Scientist: The target is pyridoxamine 5'-phosphate oxidase from Halobacteria: MNVVENTLGVKIDEFLSRRLFCFLAQQSDGGPRLSPLWFLWEEGVLWNVARLSGRSYPERVREYPRSAVAVVDFDPDTGRVEHVGMRGDATLEPYNEARAGRLFERYLGTDRSDWPAMFTELDTDNYRLVAFEPETAVARDQSYPAPTTPK

The starting minibinder is: HSEVFEKVMDEVYKILKSIFDANPNNDKLDEKVLEELYDYVRSKVESAFDANSDLDYEELLRFAVNIIAALIIFLLSDS

Co-folded model of the target and the binder:
């Protein structure tokens, strides 16, 4: 991955370890598409767990593998504005229980006995992984001082 | 449990119910899933309140809503 710019004050790996959402941008026959998703950043790959039924973005990966991903950390109370934009290619991969489990732990917590049953009882035949491999990244800190004016 | 906690959980149920009622054709959003999500949110909110009982209604509800938003991103995005 070529890091074109990084003004975050931390490595991109550290930023992408934060519990945020990613935004996957794709081409489609009907124009550009954008999907907000849970992700795992692991070994230089951005992973999504994709349900095949009721979702259209996994099928787009096969036809239009060239993709972009943005991750934003925004807090208006503190004025935090940090983001990473990435361009690369995505592939659709078989469901992997260990990797999906690590992804779910980021959002649901590490004590899997506390998870909603739907996450422990997935019909894995209806799920895949999307592997996004970034070629380039731009990471920026554009934070501003939050207002301290009485509200 | 405390009055603040129970008021937050009453509002959580209303929010989840409203989301589910707005998506009647989604087979993944049935009464069983609603109860599973409610129980999960309740467990997380209870742990947060036990760790800091100074949280007021608005702070605790914001914490709960952030959990709901993450679940909704997984369940309903690009559907």
């Amino acid at each position: 991955m070529n890091v074109v710019e990084n003004t975050l004050g931390v490595k991109i790996d550290e930023f992408l370890s934060r519990r945020l959402f990613c935004f996957l941008a794709q081409q489609s026959d009907g124009g550009p598409r954008l999907s907000p998703l849970w992700f795992l950043w692991e070994e230089g790959v951005l992973w999504n767990v994709a349900r095949l039924s009721g979702r259209s973005y996994p099928e787009r990966v096969r036809e239009y593998p060239r993709s972009a991903v943005a991750v934003v950390d925004f807090d208006p109370d503190t004025g935090r504005v940090e983001h990473v934009g990435m361009r690369g290619d995505a592939t659709l991969e078989p469901y992997n229980e260990a990797r999906a489990g690590r992804l779910f732990e980021r959002y649901l917590g590490t004590d899997r006995s506390d998870w909603p049953a739907m996450f422990t009882e997935l019909d894995t035949d209806n799920y895949r992984l999307v592997a996004f491999e970034p070629e380039t990244a731009v990471a920026r800190d554009q934070s501003y001082p939050a207002p301290t004016t009485p509200k | 449990h405390s009055e603040v906690f129970e008021k937050v959980m009453d509002e959580v149920y209303k929010i989840l119910k409203s989301i589910f009622d707005a998506n009647p054709n989604n087979d993944k959003l049935d009464e069983k899933v609603l109860e599973e999500l409610y129980d999960y949110v309740r467990s997380k909110v209870e742990s947060a309140f036990d760790a800091n009982s100074d949280l007021d209604y608005e702070e605790l509800l914001r914490f709960a809503v952030n959990i709901i938003a993450a679940l909704i991103i997984f369940l309903l995005s690009d559907s």

Colleague: All structures and binding effects here are computed and would need confirming by experiment.

Scientist: What does Y40N+L75T do to the binder?

Colleague: It is expected to reduce affinity sharply. Y40, in helix 2, rests against target L108, D114 and P116 and hydrogen-bonds to the L108 backbone, while L75, in helix 3, contacts target M118. Smaller polar side chains probably cover these surfaces poorly, though the variant has no reliable placement to confirm it. The starting design remains the template, the best so far, on which each variant is built.

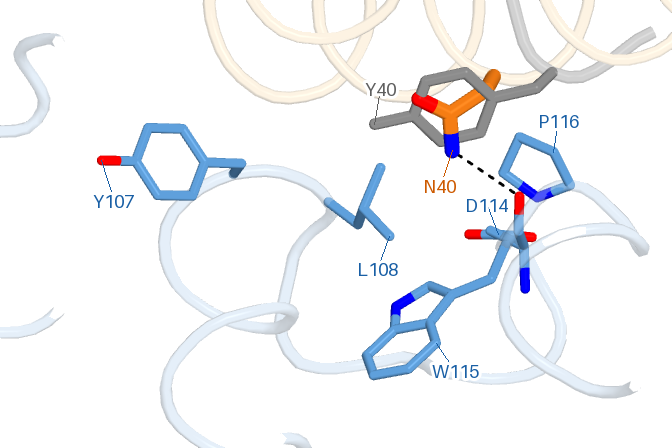
Y40N near target L108, D114 and P116, with the old side chain gray, the new one orange and target residues blue. Here and below, any dashes link polar atoms that lie close in one sampled model; a bond that most other predictions lack is treated as absent in the text.

Scientist: How about E36F+I73T?

Colleague: That is expected to be a much weaker binder. E36, in helix 2, hydrogen-bonds to the backbone of target M118, which a phenylalanine side chain cannot do. I73, in helix 3, nestles among target F21, P36, L37 and W38, a greasy patch that threonine may suit poorly. The new contacts are uncertain.

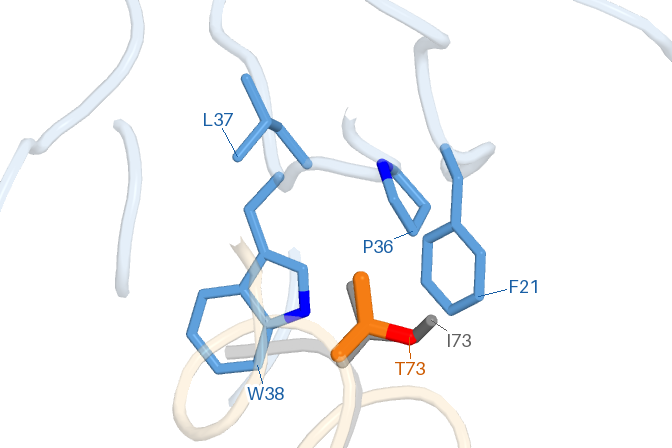
I73T beside target F21, P36, L37 and W38.

Scientist: And E36P+K44T+R62F?

Colleague: Predicted affinity falls steeply, and no dependable binding position emerges. K44 only grazes target L108, and R62 has no lasting partner. That makes P36 a plausible cause, since proline gives up the hydrogen bond and can distort helix 2.

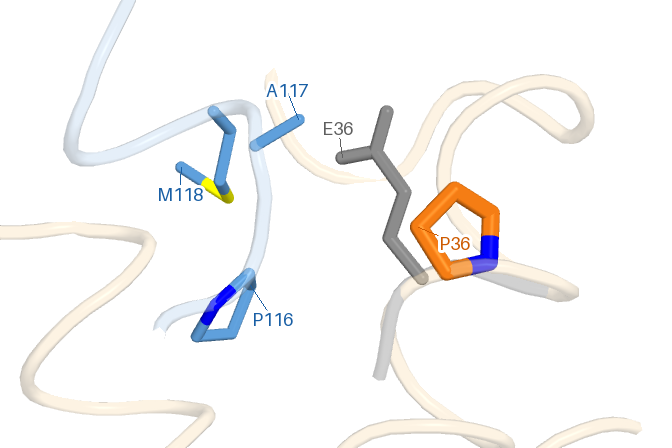
E36P overlaid on the template's pose, near target P116, A117 and M118.

Scientist: What happens with Y40M+L71I?

Colleague: It is expected to reduce affinity. Methionine lacks the ring and hydroxyl that Y40 presents around target L108. L71, in helix 3, leans on target F119, and isoleucine's branching may alter that fit. With the pose unresolved, both explanations are tentative.

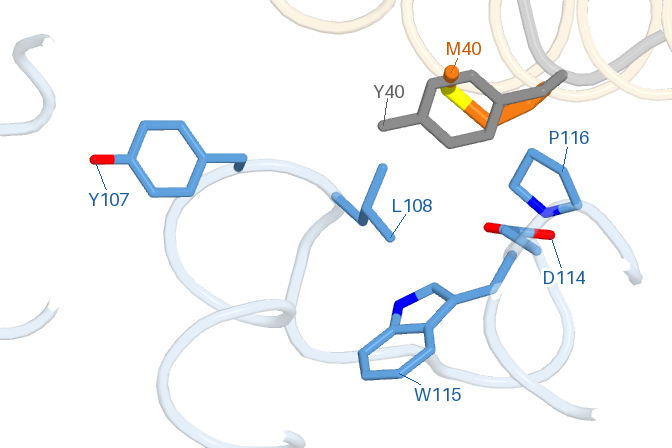
Y40M near target L108, D114 and P116.

Scientist: What about I73L+F74M, in helix 3?

Colleague: This variant is expected to bind far more weakly. I73 fills the patch by target F21, and F74 sits among the aromatic target residues W38, F104 and F119. Both replacements are hydrophobic, so shape may matter as well as greasiness, but the model cannot place the variant with confidence.

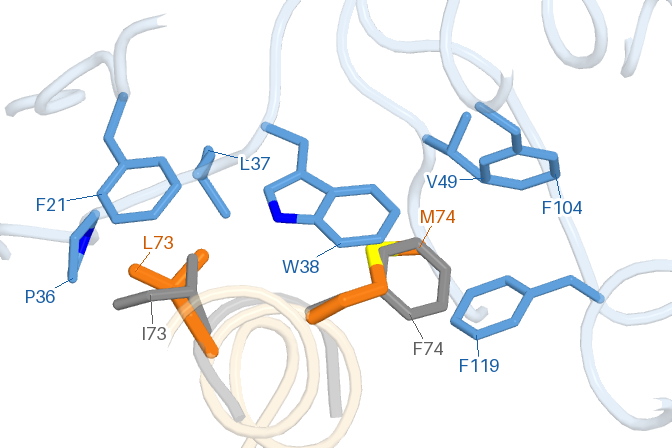
I73L+F74M among target F21, W38, F104 and F119.

Scientist: How does K32L+L71A+F74L fare?

Colleague: A large loss of affinity is expected. K32, in helix 2, only brushes target E121, whereas L71 and F74 both press against target F119. Shrinking them probably leaves a gap, although the resulting arrangement is unclear.

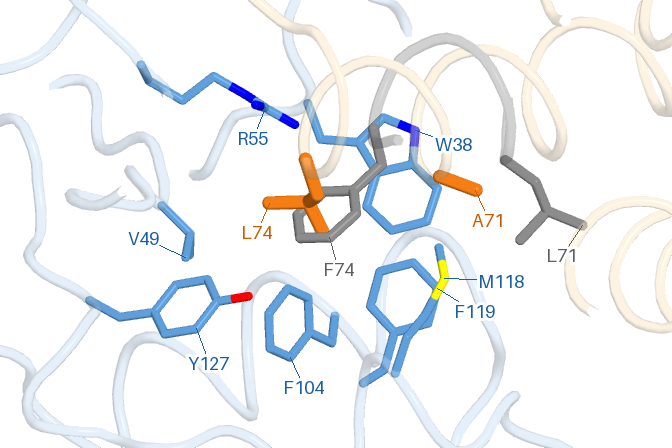
L71A+F74L near target W38, F104 and F119.

Scientist: What comes of E36I+R62K?

Colleague: It is expected to be a weaker binder. I36 touches target P116 and M118 but loses glutamate's hydrogen bond to the M118 backbone. K62, in helix 3, gains a salt bridge to target D77, while binder L37, I73 and S77 each lose some contact. The new charge pair apparently does not compensate.

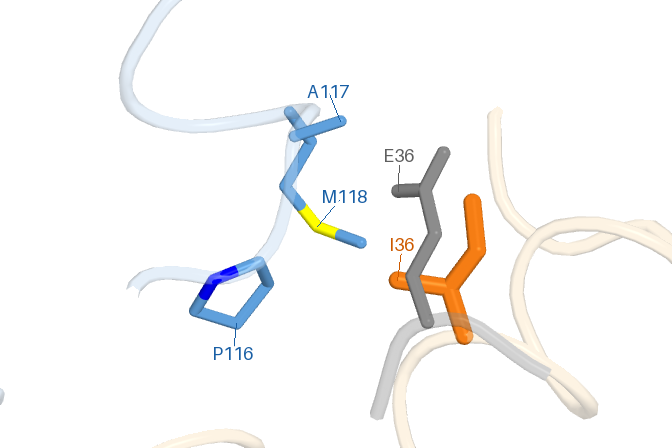
E36I beside target P116, A117 and M118.

Scientist: And Y40K+L71W+L75W?

Colleague: These are expected to reduce affinity greatly. Lysine removes the ring lying against target L108 and P116, and the tryptophans may be too bulky where the leucines meet target F119 and M118. No trustworthy pose is available to check this.

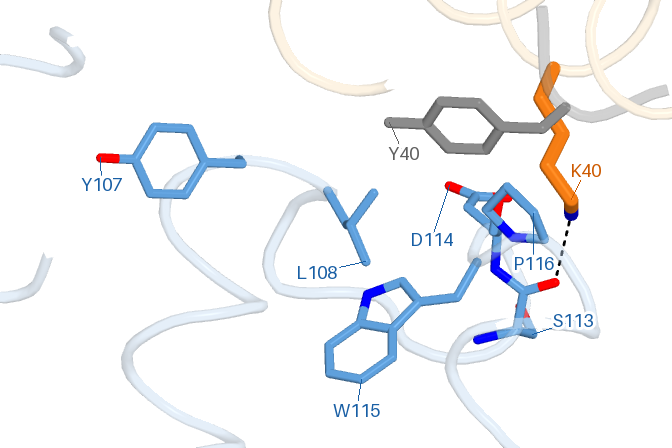
Y40K near target L108, D114 and P116.

Scientist: What does K44F+D78E do?

Colleague: Predicted binding is much weaker, with no settled pose. K44 is peripheral, but D78, in the binder's tail, hydrogen-bonds to target S35, S56 and the Y57 backbone and forms a salt bridge with R60. Glutamate keeps the charge, yet its extra length may misalign that network.

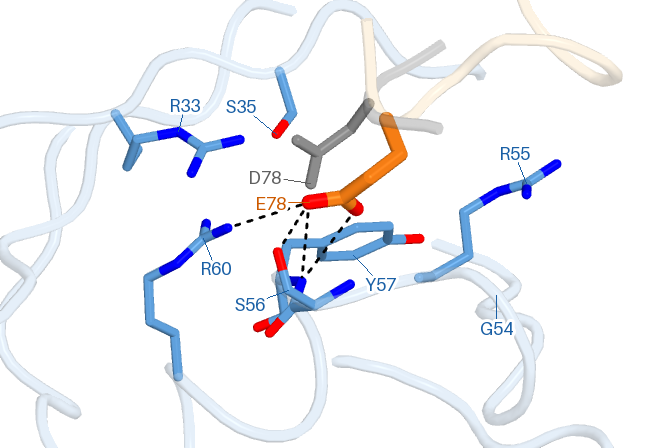
D78E near target S35, S56, Y57 and R60.

Scientist: How about E36M+L76Y+S77E?

Colleague: The combination is expected to reduce affinity. In the tail, E77 gains a salt bridge to target R55 but loses serine's hydrogen bond to the target P36 backbone. Y76, like the leucine, just skims R55. M36 still touches target A117 but drops the hydrogen bond to M118. The lost bonds may outweigh the gain.

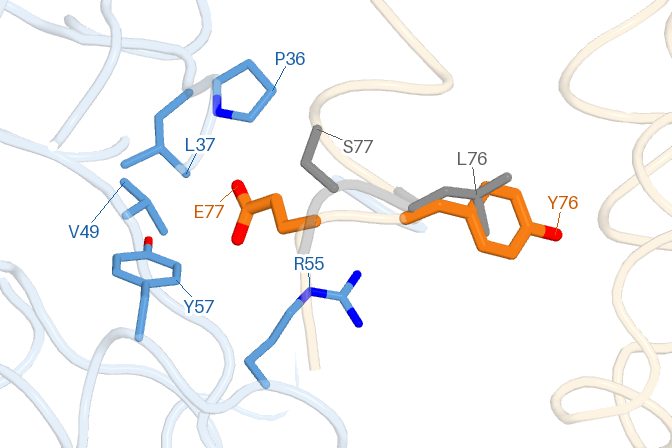
L76Y+S77E near target P36, R55 and Y57.

Scientist: And K44I+L71F+D78S?

Colleague: That is expected to be a far weaker binder. Serine cannot replace the salt bridge from D78 to target R60, and phenylalanine may fit against target F119 less well than leucine. K44 has little contact to lose. The variant's placement is too uncertain to say more.

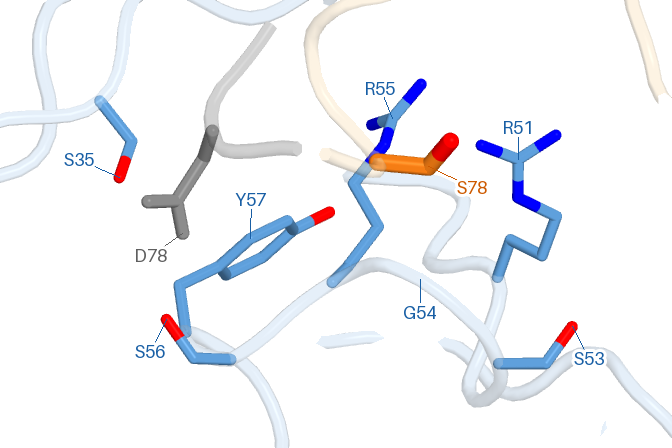
D78S overlaid on the template's pose, near target S35, S56 and Y57.

Scientist: What happens with S77L+D78H?

Colleague: Affinity is expected to drop. L77 touches target P36 without serine's hydrogen bond. H78 leaves the polar site around target S56 and R60, instead contacting L37 and W38 and bonding to the W38 and V49 backbones. Binder I73 also loses W38, so the rearranged tail seems a poor trade.

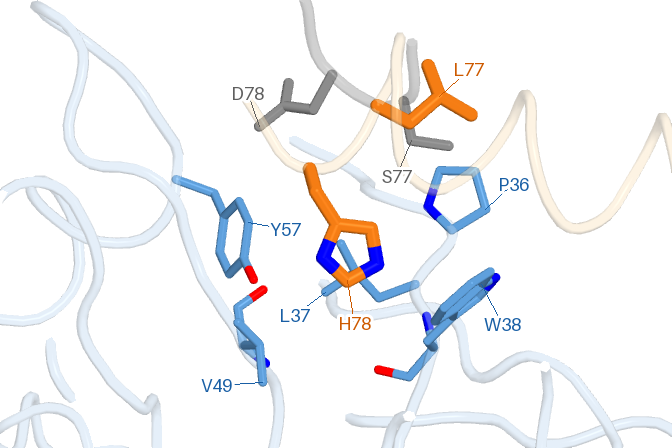
S77L+D78H near target P36, L37, W38 and V49, with the old binder overlaid on the new pose.

Scientist: What about R62T+L76R+S77R?

Colleague: Affinity is expected to stay about the same, so the template is kept. R76 reaches beyond leucine's light touch on target R55 to hydrogen-bond with target S35 and the P36 backbone. R77 gives up serine's contacts, and position 62 stays unengaged. R76 may simply take over the role of S77.

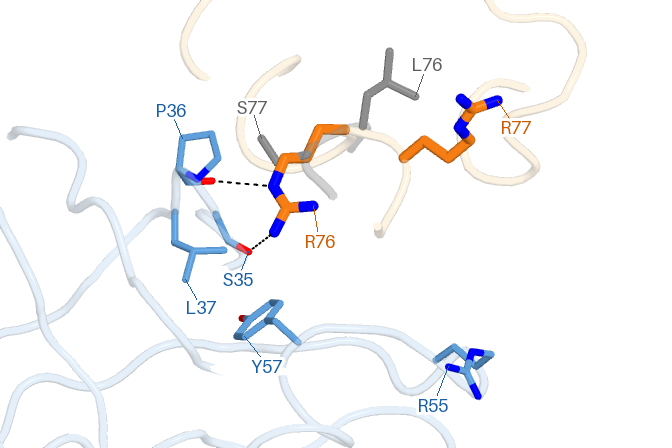
L76R+S77R near target S35, P36 and R55.

Scientist: And N26D+K28I, in the loop before helix 2?

Colleague: They are expected to enhance affinity greatly. K28 puts a positive charge beside target R51, and I28 keeps the contact without the repulsion. N26 has no steady partner, whereas D26 forms salt bridges with target R51 and R55. Binder D27 also gains a hydrogen bond to target S53. Better charge matching is the likely reason, though the mutations' shares cannot be separated. This becomes the template.

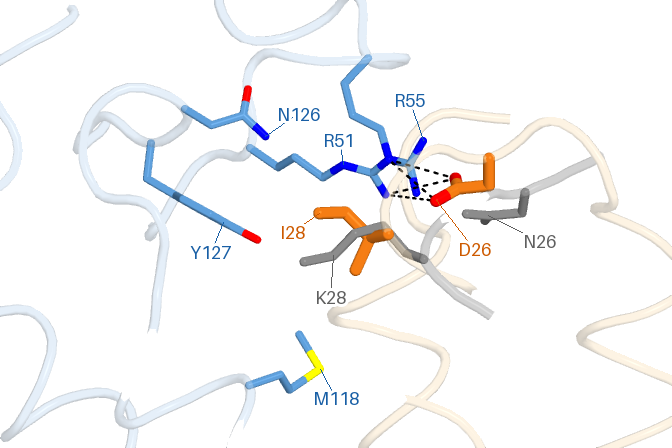
N26D+K28I beside target R51 and R55.

Scientist: What does E36Q+A70S+S77G do on that template?

Colleague: It is expected to be a stronger binder. Q36 keeps the hydrogen bond to the target M118 backbone, adds contact with P116 and removes a negative charge near target E121. S70, in helix 3, adds a hydrogen bond to target W38 that alanine cannot offer. G77 loses serine's bonds, but its flexibility may help binder S79 reach target S35. Any of these could contribute, and all carry forward into the new template.

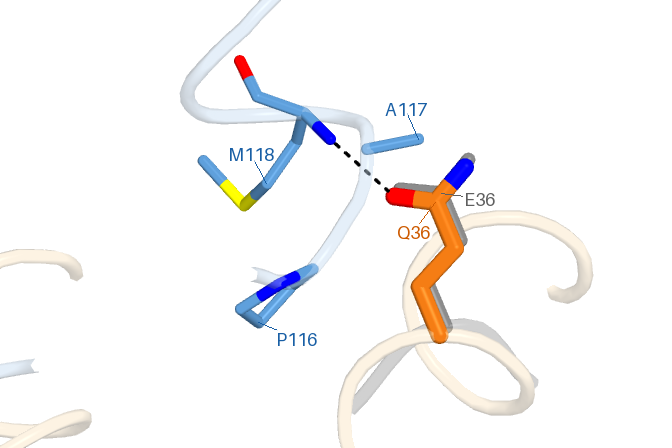
E36Q beside target P116, A117 and M118.

Scientist: How does I28D+S70L+I73W fare?

Colleague: It is expected to reduce affinity substantially. D28 gains a salt bridge to target R51 and a hydrogen bond to Y127, but binder D27 loses its links to R51 and S53. L70 reaches target Y107 at the cost of serine's side-chain bond to W38. W73 picks up target F23 but loses L37 and W38, suggesting that it is too large for isoleucine's spot.

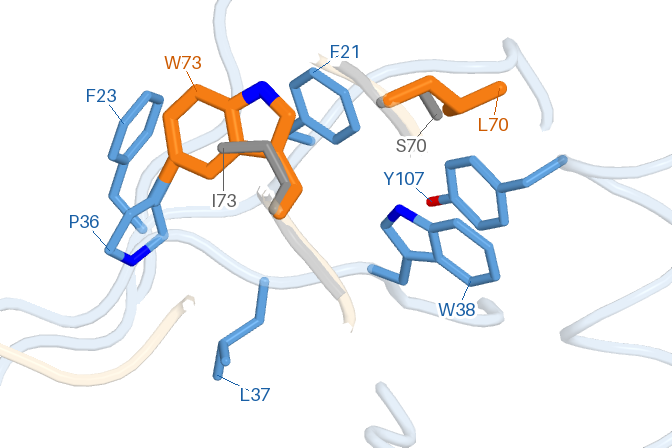
S70L+I73W among target F21, F23, W38 and Y107.

Scientist: And D27L+L75M+G77W?

Colleague: A much weaker binder is expected. L27 loses aspartate's salt bridge to target R51 and hydrogen bond to S53, while M75 keeps leucine's contacts. W77 lies against target S35 and P36, where glycine makes little contact, but binder D78 loses its hold on target Y57. Both the lost charge and a crowded tail could matter.

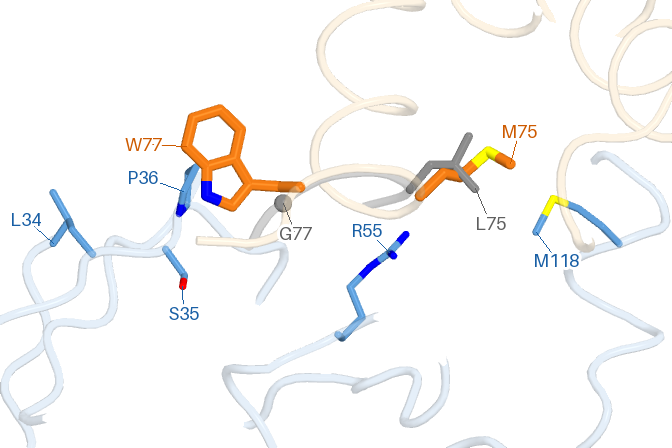
L75M+G77W near target S35, P36, R55 and M118.

Scientist: What about I28G+L71P+F74A?

Colleague: Predicted affinity falls sharply, and the binder finds no convincing position. Glycine removes the side chain lying against target R51, proline probably disrupts helix 3 beside target F119, and alanine would vacate the pocket formed by target W38, V49, F104 and F119.

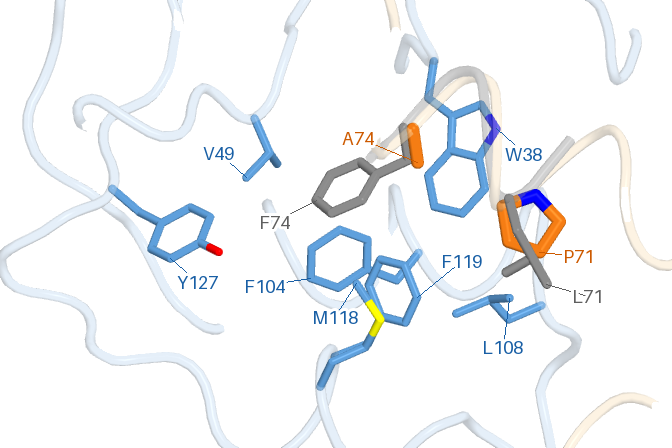
L71P+F74A near target W38, V49, F104 and F119.

Scientist: Which design comes out best overall?

Colleague: The one carrying N26D+K28I+E36Q+A70S+S77G, which is expected to bind far more strongly than the start and has a confidently modelled interface: HSEVFEKVMDEVYKILKSIFDANPNDDILDEKVLEQLYDYVRSKVESAFDANSDLDYEELLRFAVNIIASLIIFLLGDS

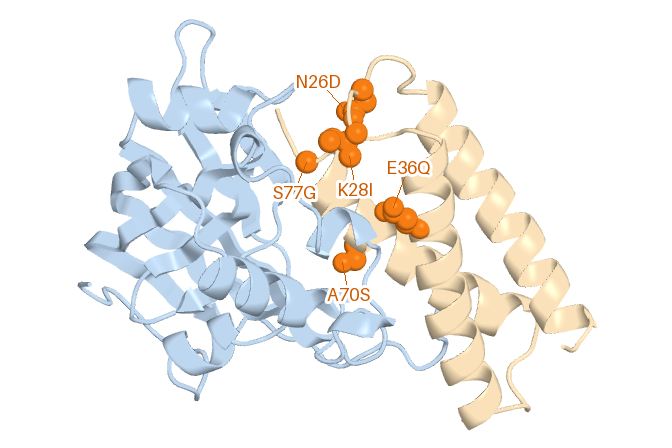
The final complex, with the target pale blue, the binder pale orange and side chains that differ from the start as orange spheres.

Scientist: So what does this target want from a binder?

Colleague: The predictions favor a closely fitted hydrophobic core. Binder I73 meets the patch around target F21, F74 fills the aromatic pocket, L71 and L75 cover target F119 and M118, and Y40 lies against target L108 and P116.

Around that core, they favor acidic D26 and D27 facing the target's R51 and R55 region, with an uncharged residue at binder position 28. They also favor neutral hydrogen-bonding side chains at binder positions 36 and 70, and a small residue at 77 beside D78, which pairs with target R60.

They argue against positive charge near target R51, proline in the binder's helices, replacing D78, and resizing or reshaping the core side chains. Every variant combines mutations, so these preferences for individual positions remain inferences.